# Antibody Fv design against the Haloarculaceae KEOPS complex Pcc1-like subunit

Target sequence: MSLQATPPTEVSADVSLRVPRGGSETLEAGVAGVLAAVDGVEDVAVDRVTSVRPTWTDIRVDADVSLTLRVDDERNTADGRTELLQAGFGVMAVNCVDVTGDA

Starting Fv: VH: QVQLVQSGAEVKKPGASVKVSCKASGYTLTDYPMHWVRQAPGQGLEWMGRIDPENGETKYAPRLQDRVTMTRDTSTSTVYMELSSLRSEDTAVYYCARLDDDEEKGKRPQDYWGQGTTVTVSS VL: DVVMTQSPLSLPVTLGQPASISCKSSQSLEGDYGTIMLNWFQQRPGQSPRRLIYKVSNRNSGVPDRFSGSGSGTDFTLKISRVEAEDVGVYYCMQNNQDPATFGQGTRLEIK

Predicted complex (target, then binder):
Amino acid sequence: MSLQATPPTEVSADVSLRVPRGGSETLEAGVAGVLAAVDGVEDVAVDRVTSVRPTWTDIRVDADVSLTLRVDDERNTADGRTELLQAGFGVMAVNCVDVTGDA
Amino acid sequence: QVQLVQSGAEVKKPGASVKVSCKASGYTLTDYPMHWVRQAPGQGLEWMGRIDPENGETKYAPRLQDRVTMTRDTSTSTVYMELSSLRSEDTAVYYCARLDDDEEKGKRPQDYWGQGTTVTVSS
Amino acid sequence: DVVMTQSPLSLPVTLGQPASISCKSSQSLEGDYGTIMLNWFQQRPGQSPRRLIYKVSNRNSGVPDRFSGSGSGTDFTLKISRVEAEDVGVYYCMQNNQDPATFGQGTRLEIK
């Protein structure tokens, strides 16, 4: 594996996030930014925003997303993918993580 | 069942510092920001700042920014507010509060306040 | 900082009668995604404050429906449809639309 990049896994997921207020031009950009900050997450697309709840400190957002994960084979399991996303700062919940393709 | 219990009253001299604790029980501390609000005798409420206990990130009122520090200890479910270079104008009751505007699934938010900590600054 | 100005500062009311408290902000409270972060707090004598109203018009948990809030832009109102003895205290508006959060100076409600 000396020069080979970690293979990507395409997933879809239902997420609940804390998105910073005023930090992005659009809500979708804010959602994508929270997820992209998770190490191993790339190419975040927001498929649908299902709930938007402004709070004092942030905007709570429920969304359906598509993204690319680059994780070690050992952690590239249903539980491992969910745990990776769930551990992200600002990620409150991750549900329905489905593999949609490997690149 | 959520409770916020603050440390006891303090008497300080001008120029000293005070550190007030706020111990949370009945919920996971890191799930909610904690706010500090103070009230001088006979006066209104002043927001001092907040801490996000998940990562320790703080936001302070500009008037107090040079003198206030908020910290947390997640292992004891406690947040702290320290105010330095005390003046007589800092005599007040200091409250911690969990203030949440999230109405997820149609639930009305619930707020929780500490009992207040009286800090008296006198020479 | 957004300055919140309340009127009246002292409000004597006869038991069972309505009460109305005005709050004006120094700038329009234009909220994220149509949500204006304007609140009303009550502080009874000797007690910690409690929030009555959040996001202009929504009652917090456990708040009686005789309390209502309204307003937009810079002008906001708290109404109590029938004042009860337990309503004695000081009422504050507060904006948390932008940092720092700021309170009005308070309105002391008393039974006359």
């Amino acid at each position: 594996m000396s020069l080979q990049a970690t293979p990507p896994t395409e997933v879809s997921a239902d997420v609940s996030l804390r998105v910073p207020r005023g930090g992005s031009e659009t809500l979708e950009a804010g959602v994508a930014g929270v997820l992209a900050a998770v190490d191993g997450v790339e190419d975040v697309a927001v498929d649908r925003v299902t709930s938007v709840r402004p709070t004092w400190t942030d905007i709570r957002v429920d969304a359906d997303v598509s993204l690319t994960l680059r994780v070690d084979d050992e952690r590239n399991t249903a539980d491992g993918r969910t745990e990776l996303l769930q551990a992200g700062f600002g990620v409150m919940a991750v549900n329905c993580v489905d593999v949609t393709g490997d690149a | 069942q959520v409770q916020l219990v603050q440390s006891g009253a303090e008497v300080k001299k001008p120029g000293a510092s005070v550190k007030v604790s706020c111990k949370a029980s009945g919920y996971t501390l890191t799930d909610y920001p904690m706010h500090w609000v103070r009230q001088a005798p006979g006066q209104g409420l002043e927001w001092m700042g907040r801490i996000d206990p998940e990562n320790g990130e703080t936001k302070y009122a500009p008037r107090l920014q040079d003198r206030v520090t908020m910290t947390r200890d997640t292992s004891t479910s406690t947040v702290y507010m320290e105010l330095s270079s005390l003046r007589s104008e800092d005599t007040a009751v200091y409250y911690c509060a969990r203030l949440d505007d999230d109405e997820e699934k149609g639930k009305r938010p619930q707020d929780y306040w500490g009992q207040g900590t009286t800090v008296t600054v006198s020479s | 900082d957004v300055v919140m100005t309340q009127s009246p500062l002292s409000l004597p009311v006869t038991l069972g009668q309505p009460a109305s408290i005005s709050c004006k902000s120094s700038q329009s409270l234009e909220g994220d995604y149509g949500t204006i972060m304007l609140n009303w707090f009550q502080q009874r004598p000797g007690q910690s404050p409690r929030r009555l109203i959040y996001k202009v018009s929504n009652r917090n948990s456990g708040v009686p429906d005789r309390f209502s809030g309204s307003g937009s832009g810079t002008d906001f109102t708290l109404k109590i449809s029938r004042v009860e003895a337990e309503d004695v205290g000081v009422y504050y508006c507060m904006q948390n639309n932008q940092d720092p959060a700021t309170f009005g100076q308070g309105t002391r409600l008393e039974i006359k």

The site on the Pcc1-like subunit centres on the target loop T55–T57 and the strand residues flanking it. Target W56 rests against VH H35, W47 and L99 and VL M94, N96 and A101. Around it, target R18, R21, R53 and R60 pair with acidic CDR side chains, while target L27, V52, I59 and F89 offer nonpolar surface.

All structures here are modelled, and every stated effect on binding comes from computation rather than measurement. Numbering is sequential along each chain and follows no antibody scheme. Each candidate is built on, and compared with, the incumbent, the best design so far.

1. VH N55I + VL Y33F ranks worse than the starting design. In CDR-H2, VH N55 lies against target F89, a contact that isoleucine does not maintain. In CDR-L1, phenylalanine keeps the tyrosine's contacts with target L27, V52 and I59. The F89 contact is the visible loss, though the missing hydroxyl may also matter.

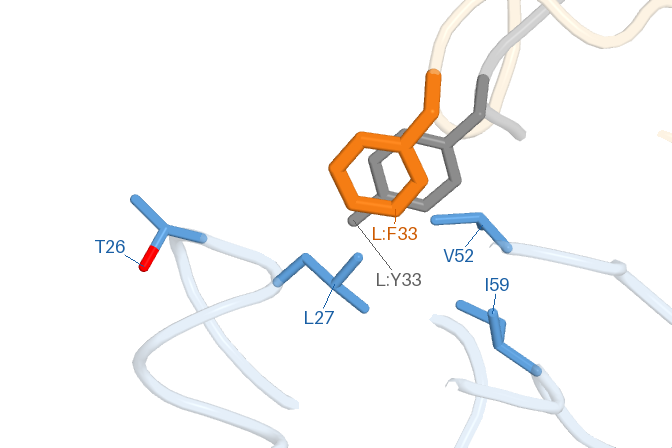
VL Y33F near target L27, V52 and I59, with the old side chain gray, the new one orange and target residues blue. These views use one predicted model apiece and draw its polar contacts as dashes; the description keeps to bonds found in a majority of the models.

2. VH D101T + VL Y33F is expected to hurt binding greatly. VH D101 in CDR-H3 touches target T55 and hydrogen-bonds to the backbone of W56. Threonine, neutral and branched, may be unable to keep that bond, but the candidate has no reliable pose and neither mutation is isolated.

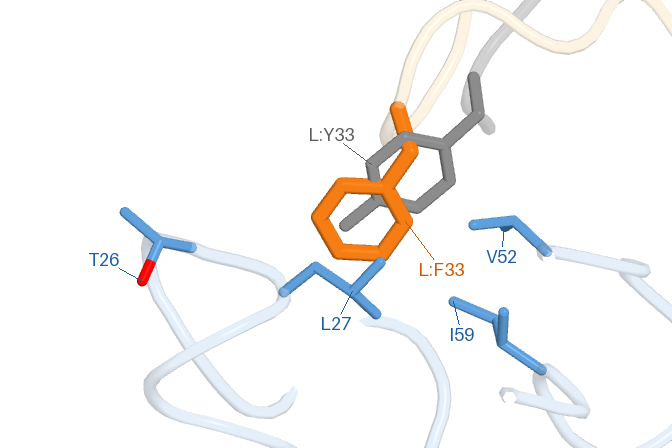
VL Y33F beside target T26, L27, V52 and I59.

3. VH L99M + VL Y33I underperforms in silico. In the incumbent, VH L99 lines the pocket for target W56, and VL Y33 covers the nonpolar patch around target V52. Both replacements are hydrophobic, so shape may count for more than hydrophobicity alone, although the new contacts are too uncertain to read.

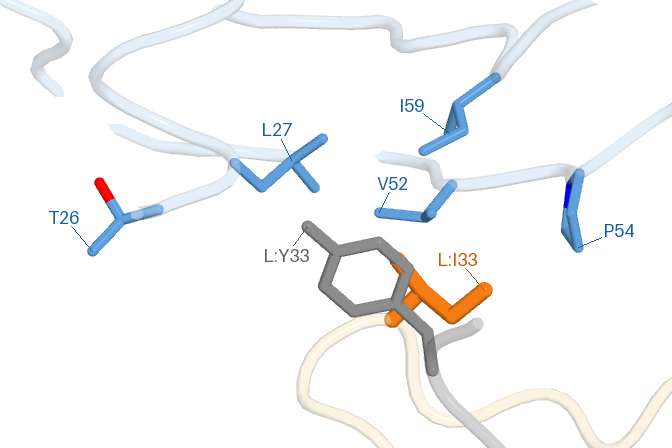
VL Y33I with target L27, V52, P54 and I59.

4. VH P33S + VL Y33M ranks far worse. The mutations remove a rigid CDR-H1 proline that rests on target T57 and the aromatic ring over target L27, V52 and I59. No dependable pose emerges. Added flexibility at both sites is one possible cause.

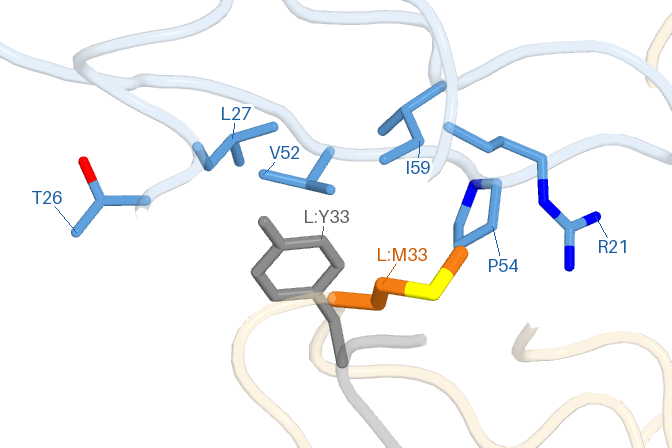
VL Y33M among target R21, L27, V52, P54 and I59.

5. VH R50G + VH D102Q underperforms by a wide margin in silico. Glycine deletes a CDR-H2 side chain that contacts target T57, and glutamine removes the charge with which VH D102 pairs with target R53 and R60. Either loss could be costly, and the unsettled model cannot separate them.

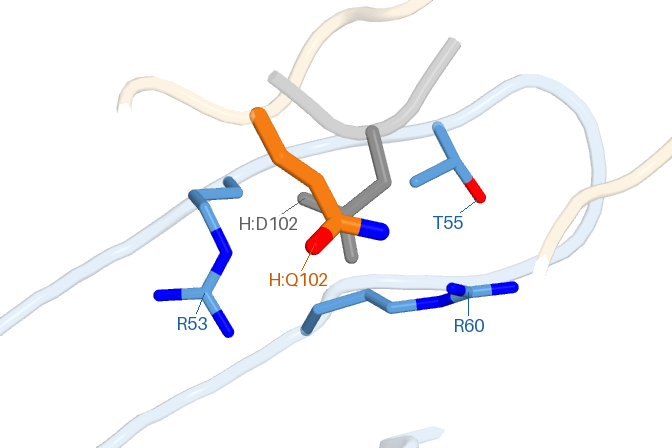
VH D102Q with target R53, T55 and R60.

6. VL N96L, on its own, is expected to hurt severely. This CDR-L3 asparagine sits against target W56, and its backbone hydrogen-bonds to target R21. Leucine is similar in size but has no polar group, which suggests that the amide helps organize this edge of the pocket. The candidate cannot be placed confidently enough to check.

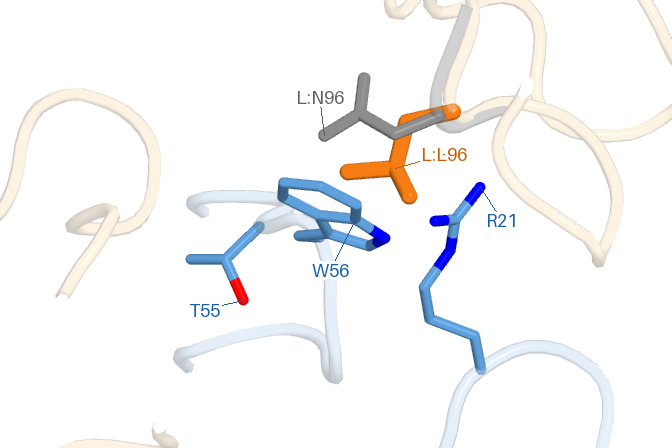
VL N96L laid onto the incumbent's pose, near target R21, T55 and W56.

7. VH E54Y + VH E104Y ranks better and becomes the incumbent. VH Y54 gives up a salt bridge to target R18 but stays against F89, while VH 104 moves from target R53 to S16. Elsewhere, VH D102 gains contact with target T55 and VL Y33 with target P54, and VL N97 loses its backbone hydrogen bond to target R21. Aromatic rings may cover these uncharged surfaces better than glutamates do, but the gain belongs to the pair.

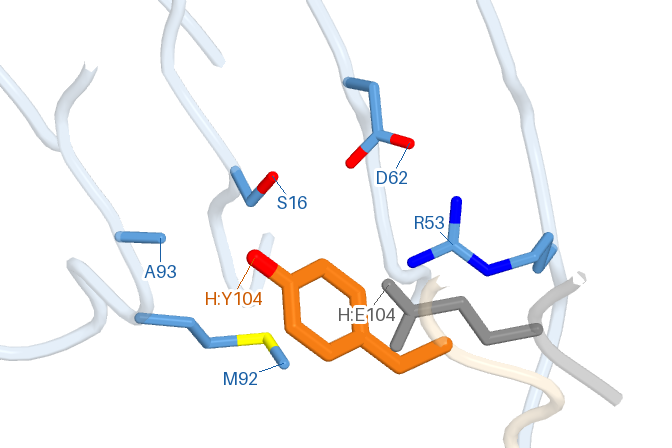
VH E104Y with target S16, R53, D62, M92 and A93.

8. VH D52E outperforms the incumbent in silico and is carried forward. This CDR-H2 position keeps its salt bridge to target R18 and now also touches target F89. The extra methylene probably adds nonpolar contact while leaving the carboxylate within reach of the arginine.

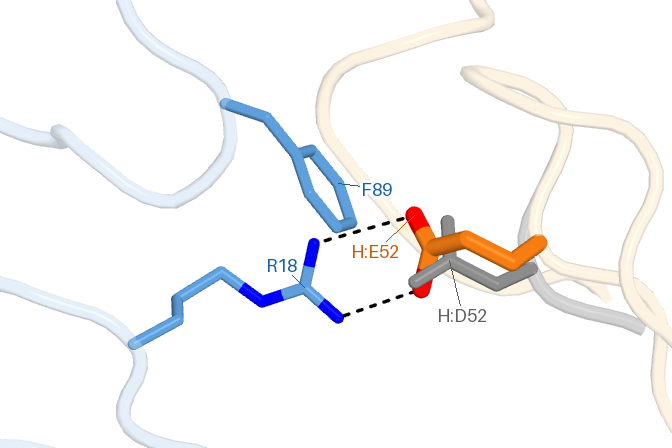
VH D52E beside target R18 and F89.

9. VH D100W + VL M37K ranks far worse. In the incumbent, VH D100 forms a salt bridge with target R60, and VL M37 touches target T55. Tryptophan cannot supply that charge pair, and lysine brings positive charge to an arginine-rich site. Both are plausible costs, but there is no trustworthy pose to inspect.

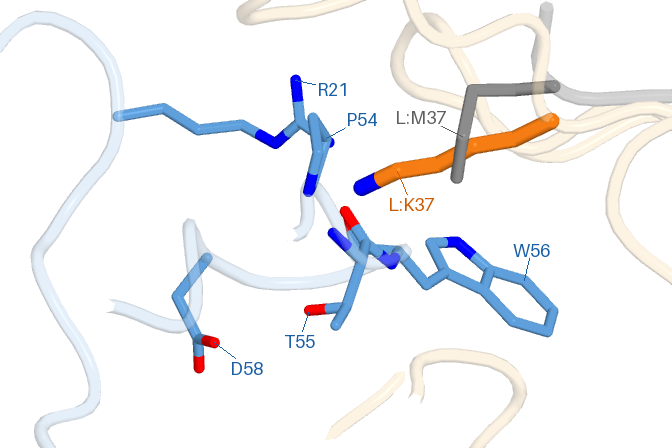
VL M37K laid onto the incumbent's pose, near target R21, P54, T55 and W56.

10. VH E52W + VL D99M is expected to hurt substantially. VH W52 still lies against target R18 and F89, but the salt bridge is gone, and VL 99 loses a glancing contact with target W56. VL Y33 also leaves target I59. New contacts, from the VH D31 backbone to target R18 and from VH Y104 to target M92, do not compensate. The lost charge pair is a likely contributor.

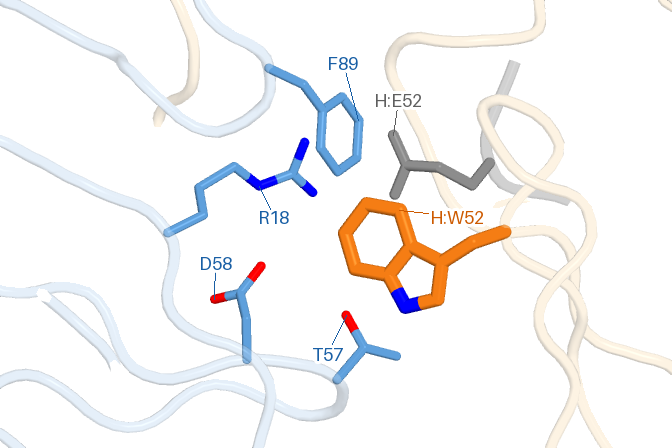
VH E52W with target R18, T57, D58 and F89.

11. VH D31E + VL V56A is expected to help, and both mutations are kept. VH 31 in CDR-H1 only grazes target R18 before and after, and VL 56 in CDR-L2 has no persistent target contact in either form. The contacts do not explain the gain.

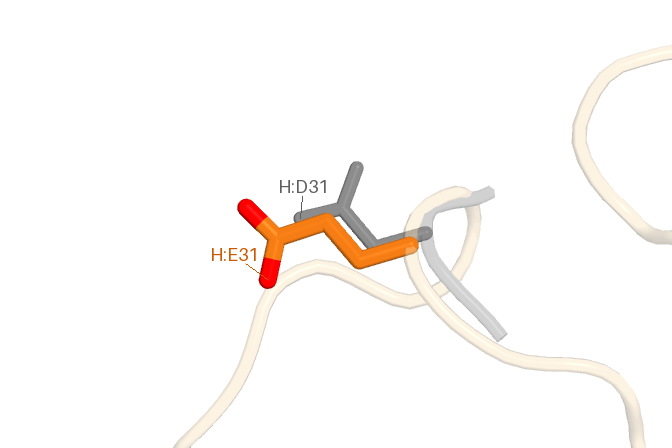
VH D31E, with no target residue close enough to be drawn.

12. VH Y104D + VL N96L underperforms heavily in silico. In the incumbent, VH Y104 hydrogen-bonds to target S16 and lies against S16 and M92, a span that aspartate is probably too short to cover. VL N96 still borders target W56. The new pose is uncertain, and since VL N96L alone ranks far worse in candidate 6, the cost of losing the tyrosine is unknown.

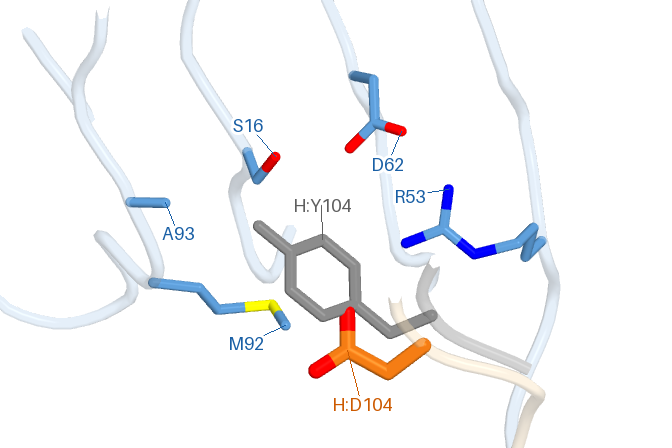
VH Y104D laid onto the incumbent's pose, near target S16, R53, D62 and M92.

13. VH D101G + VH D102E ranks far worse. VH 101 loses its contacts with target T55 and W56, including the hydrogen bond, and instead bonds backbone to backbone with target P54. VH 102 leaves target R53 and R60 for R21. In CDR-H2, VH E52 comes off target F89 and VH Y54 loses hydrogen bonds to the backbone of target A87 and F89. Such widespread changes suggest that the whole Fv shifts.

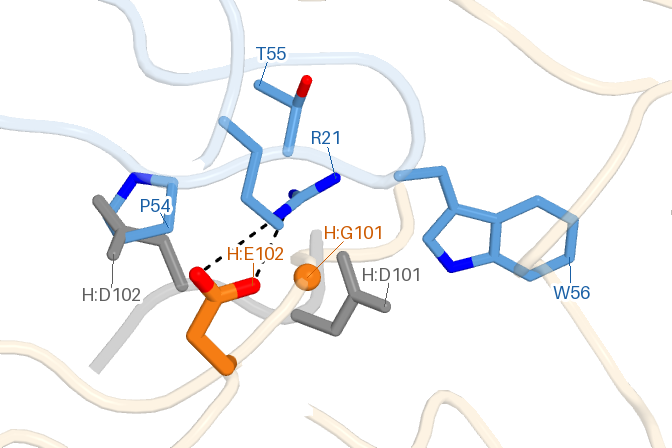
VH D101G + VH D102E near target R21, P54, T55 and W56, with the incumbent laid onto the new pose.

14. VH E52D + VH Y54E, which restores both starting residues, underperforms in silico. VH D52 keeps the salt bridge to target R18 but no longer reaches F89. VH E54 pairs with target R18, touches F89 and bonds to the G90 backbone, but lacks the tyrosine's contact with G88 and its bonds to the A87 and F89 backbone. VH N55 and VL N97 regain their starting contacts, while VH P33 loses target R18. The result supports VH E52 and Y54 together without isolating the tyrosine.

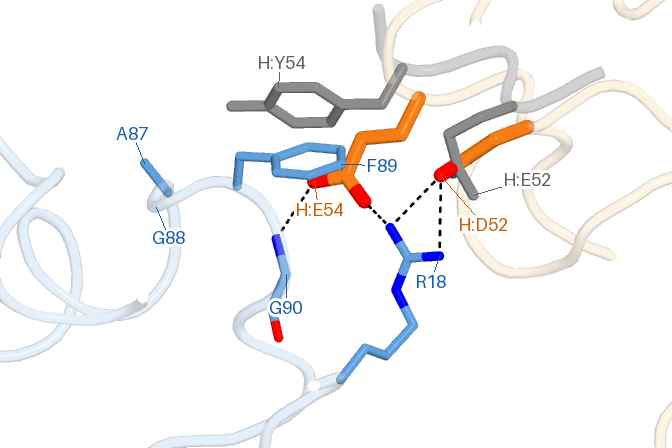
VH E52D + VH Y54E with target R18, A87, G88, F89 and G90.

15. VH E103Y + VL M37W ranks worse. VH 103 only brushes target R53 either way. VL W37 extends beyond target T55 to R21, P54 and W56, but VL D32 loses its salt bridge to target R21 and VL T35 loses target P54. VH Y104 also trades its packing against target S16 for contacts with R53 and D62. The large ring may gain its contacts at its neighbours' expense.

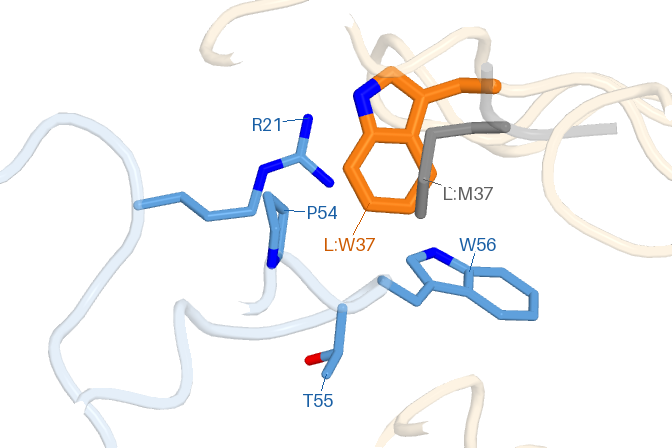
VL M37W with target R21, P54, T55 and W56.

The best design overall is candidate 11, which carries VH D31E + VH D52E + VH E54Y + VH E104Y + VL V56A. It ranks far better than the start, and its interface is predicted with confidence.

Final Fv: VH: QVQLVQSGAEVKKPGASVKVSCKASGYTLTEYPMHWVRQAPGQGLEWMGRIEPYNGETKYAPRLQDRVTMTRDTSTSTVYMELSSLRSEDTAVYYCARLDDDEYKGKRPQDYWGQGTTVTVSS VL: DVVMTQSPLSLPVTLGQPASISCKSSQSLEGDYGTIMLNWFQQRPGQSPRRLIYKASNRNSGVPDRFSGSGSGTDFTLKISRVEAEDVGVYYCMQNNQDPATFGQGTRLEIK

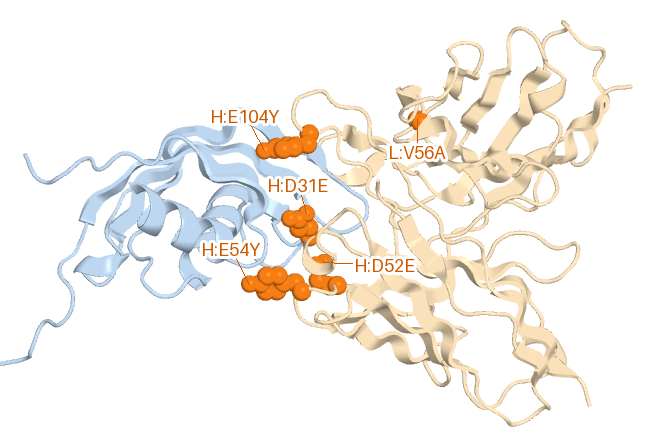
The whole final complex, with the target pale blue, the Fv pale orange and side chains that differ from the start as orange spheres.

The predictions favor a binder that keeps target W56 enclosed by VH H35, W47 and L99 and VL M94, N96 and A101, with VH D101 bonded to its backbone. Alongside, VL Y33, T35, M37 and K55 engage target V52, P54 and T55, and VH P33 and R50 meet target T57. Acids face the surrounding arginines: VH E52 at target R18, VH D100 at R60, VH D102 at R53 and R60, and VL D32 at R21. Glutamate over aspartate at VH 52 is the only gain traced to a single mutation. Tyrosines at VH 54 and 104 are favored as a pair, offering ring contact and hydrogen bonds near target F89 and S16.

The predictions disfavor leucine at VL 96. On the weaker evidence of paired mutations, they also disfavor replacing VL Y33, altering the aspartates at VH 100–102, trading the VH 52 charge for bulk, and putting lysine or tryptophan at VL 37.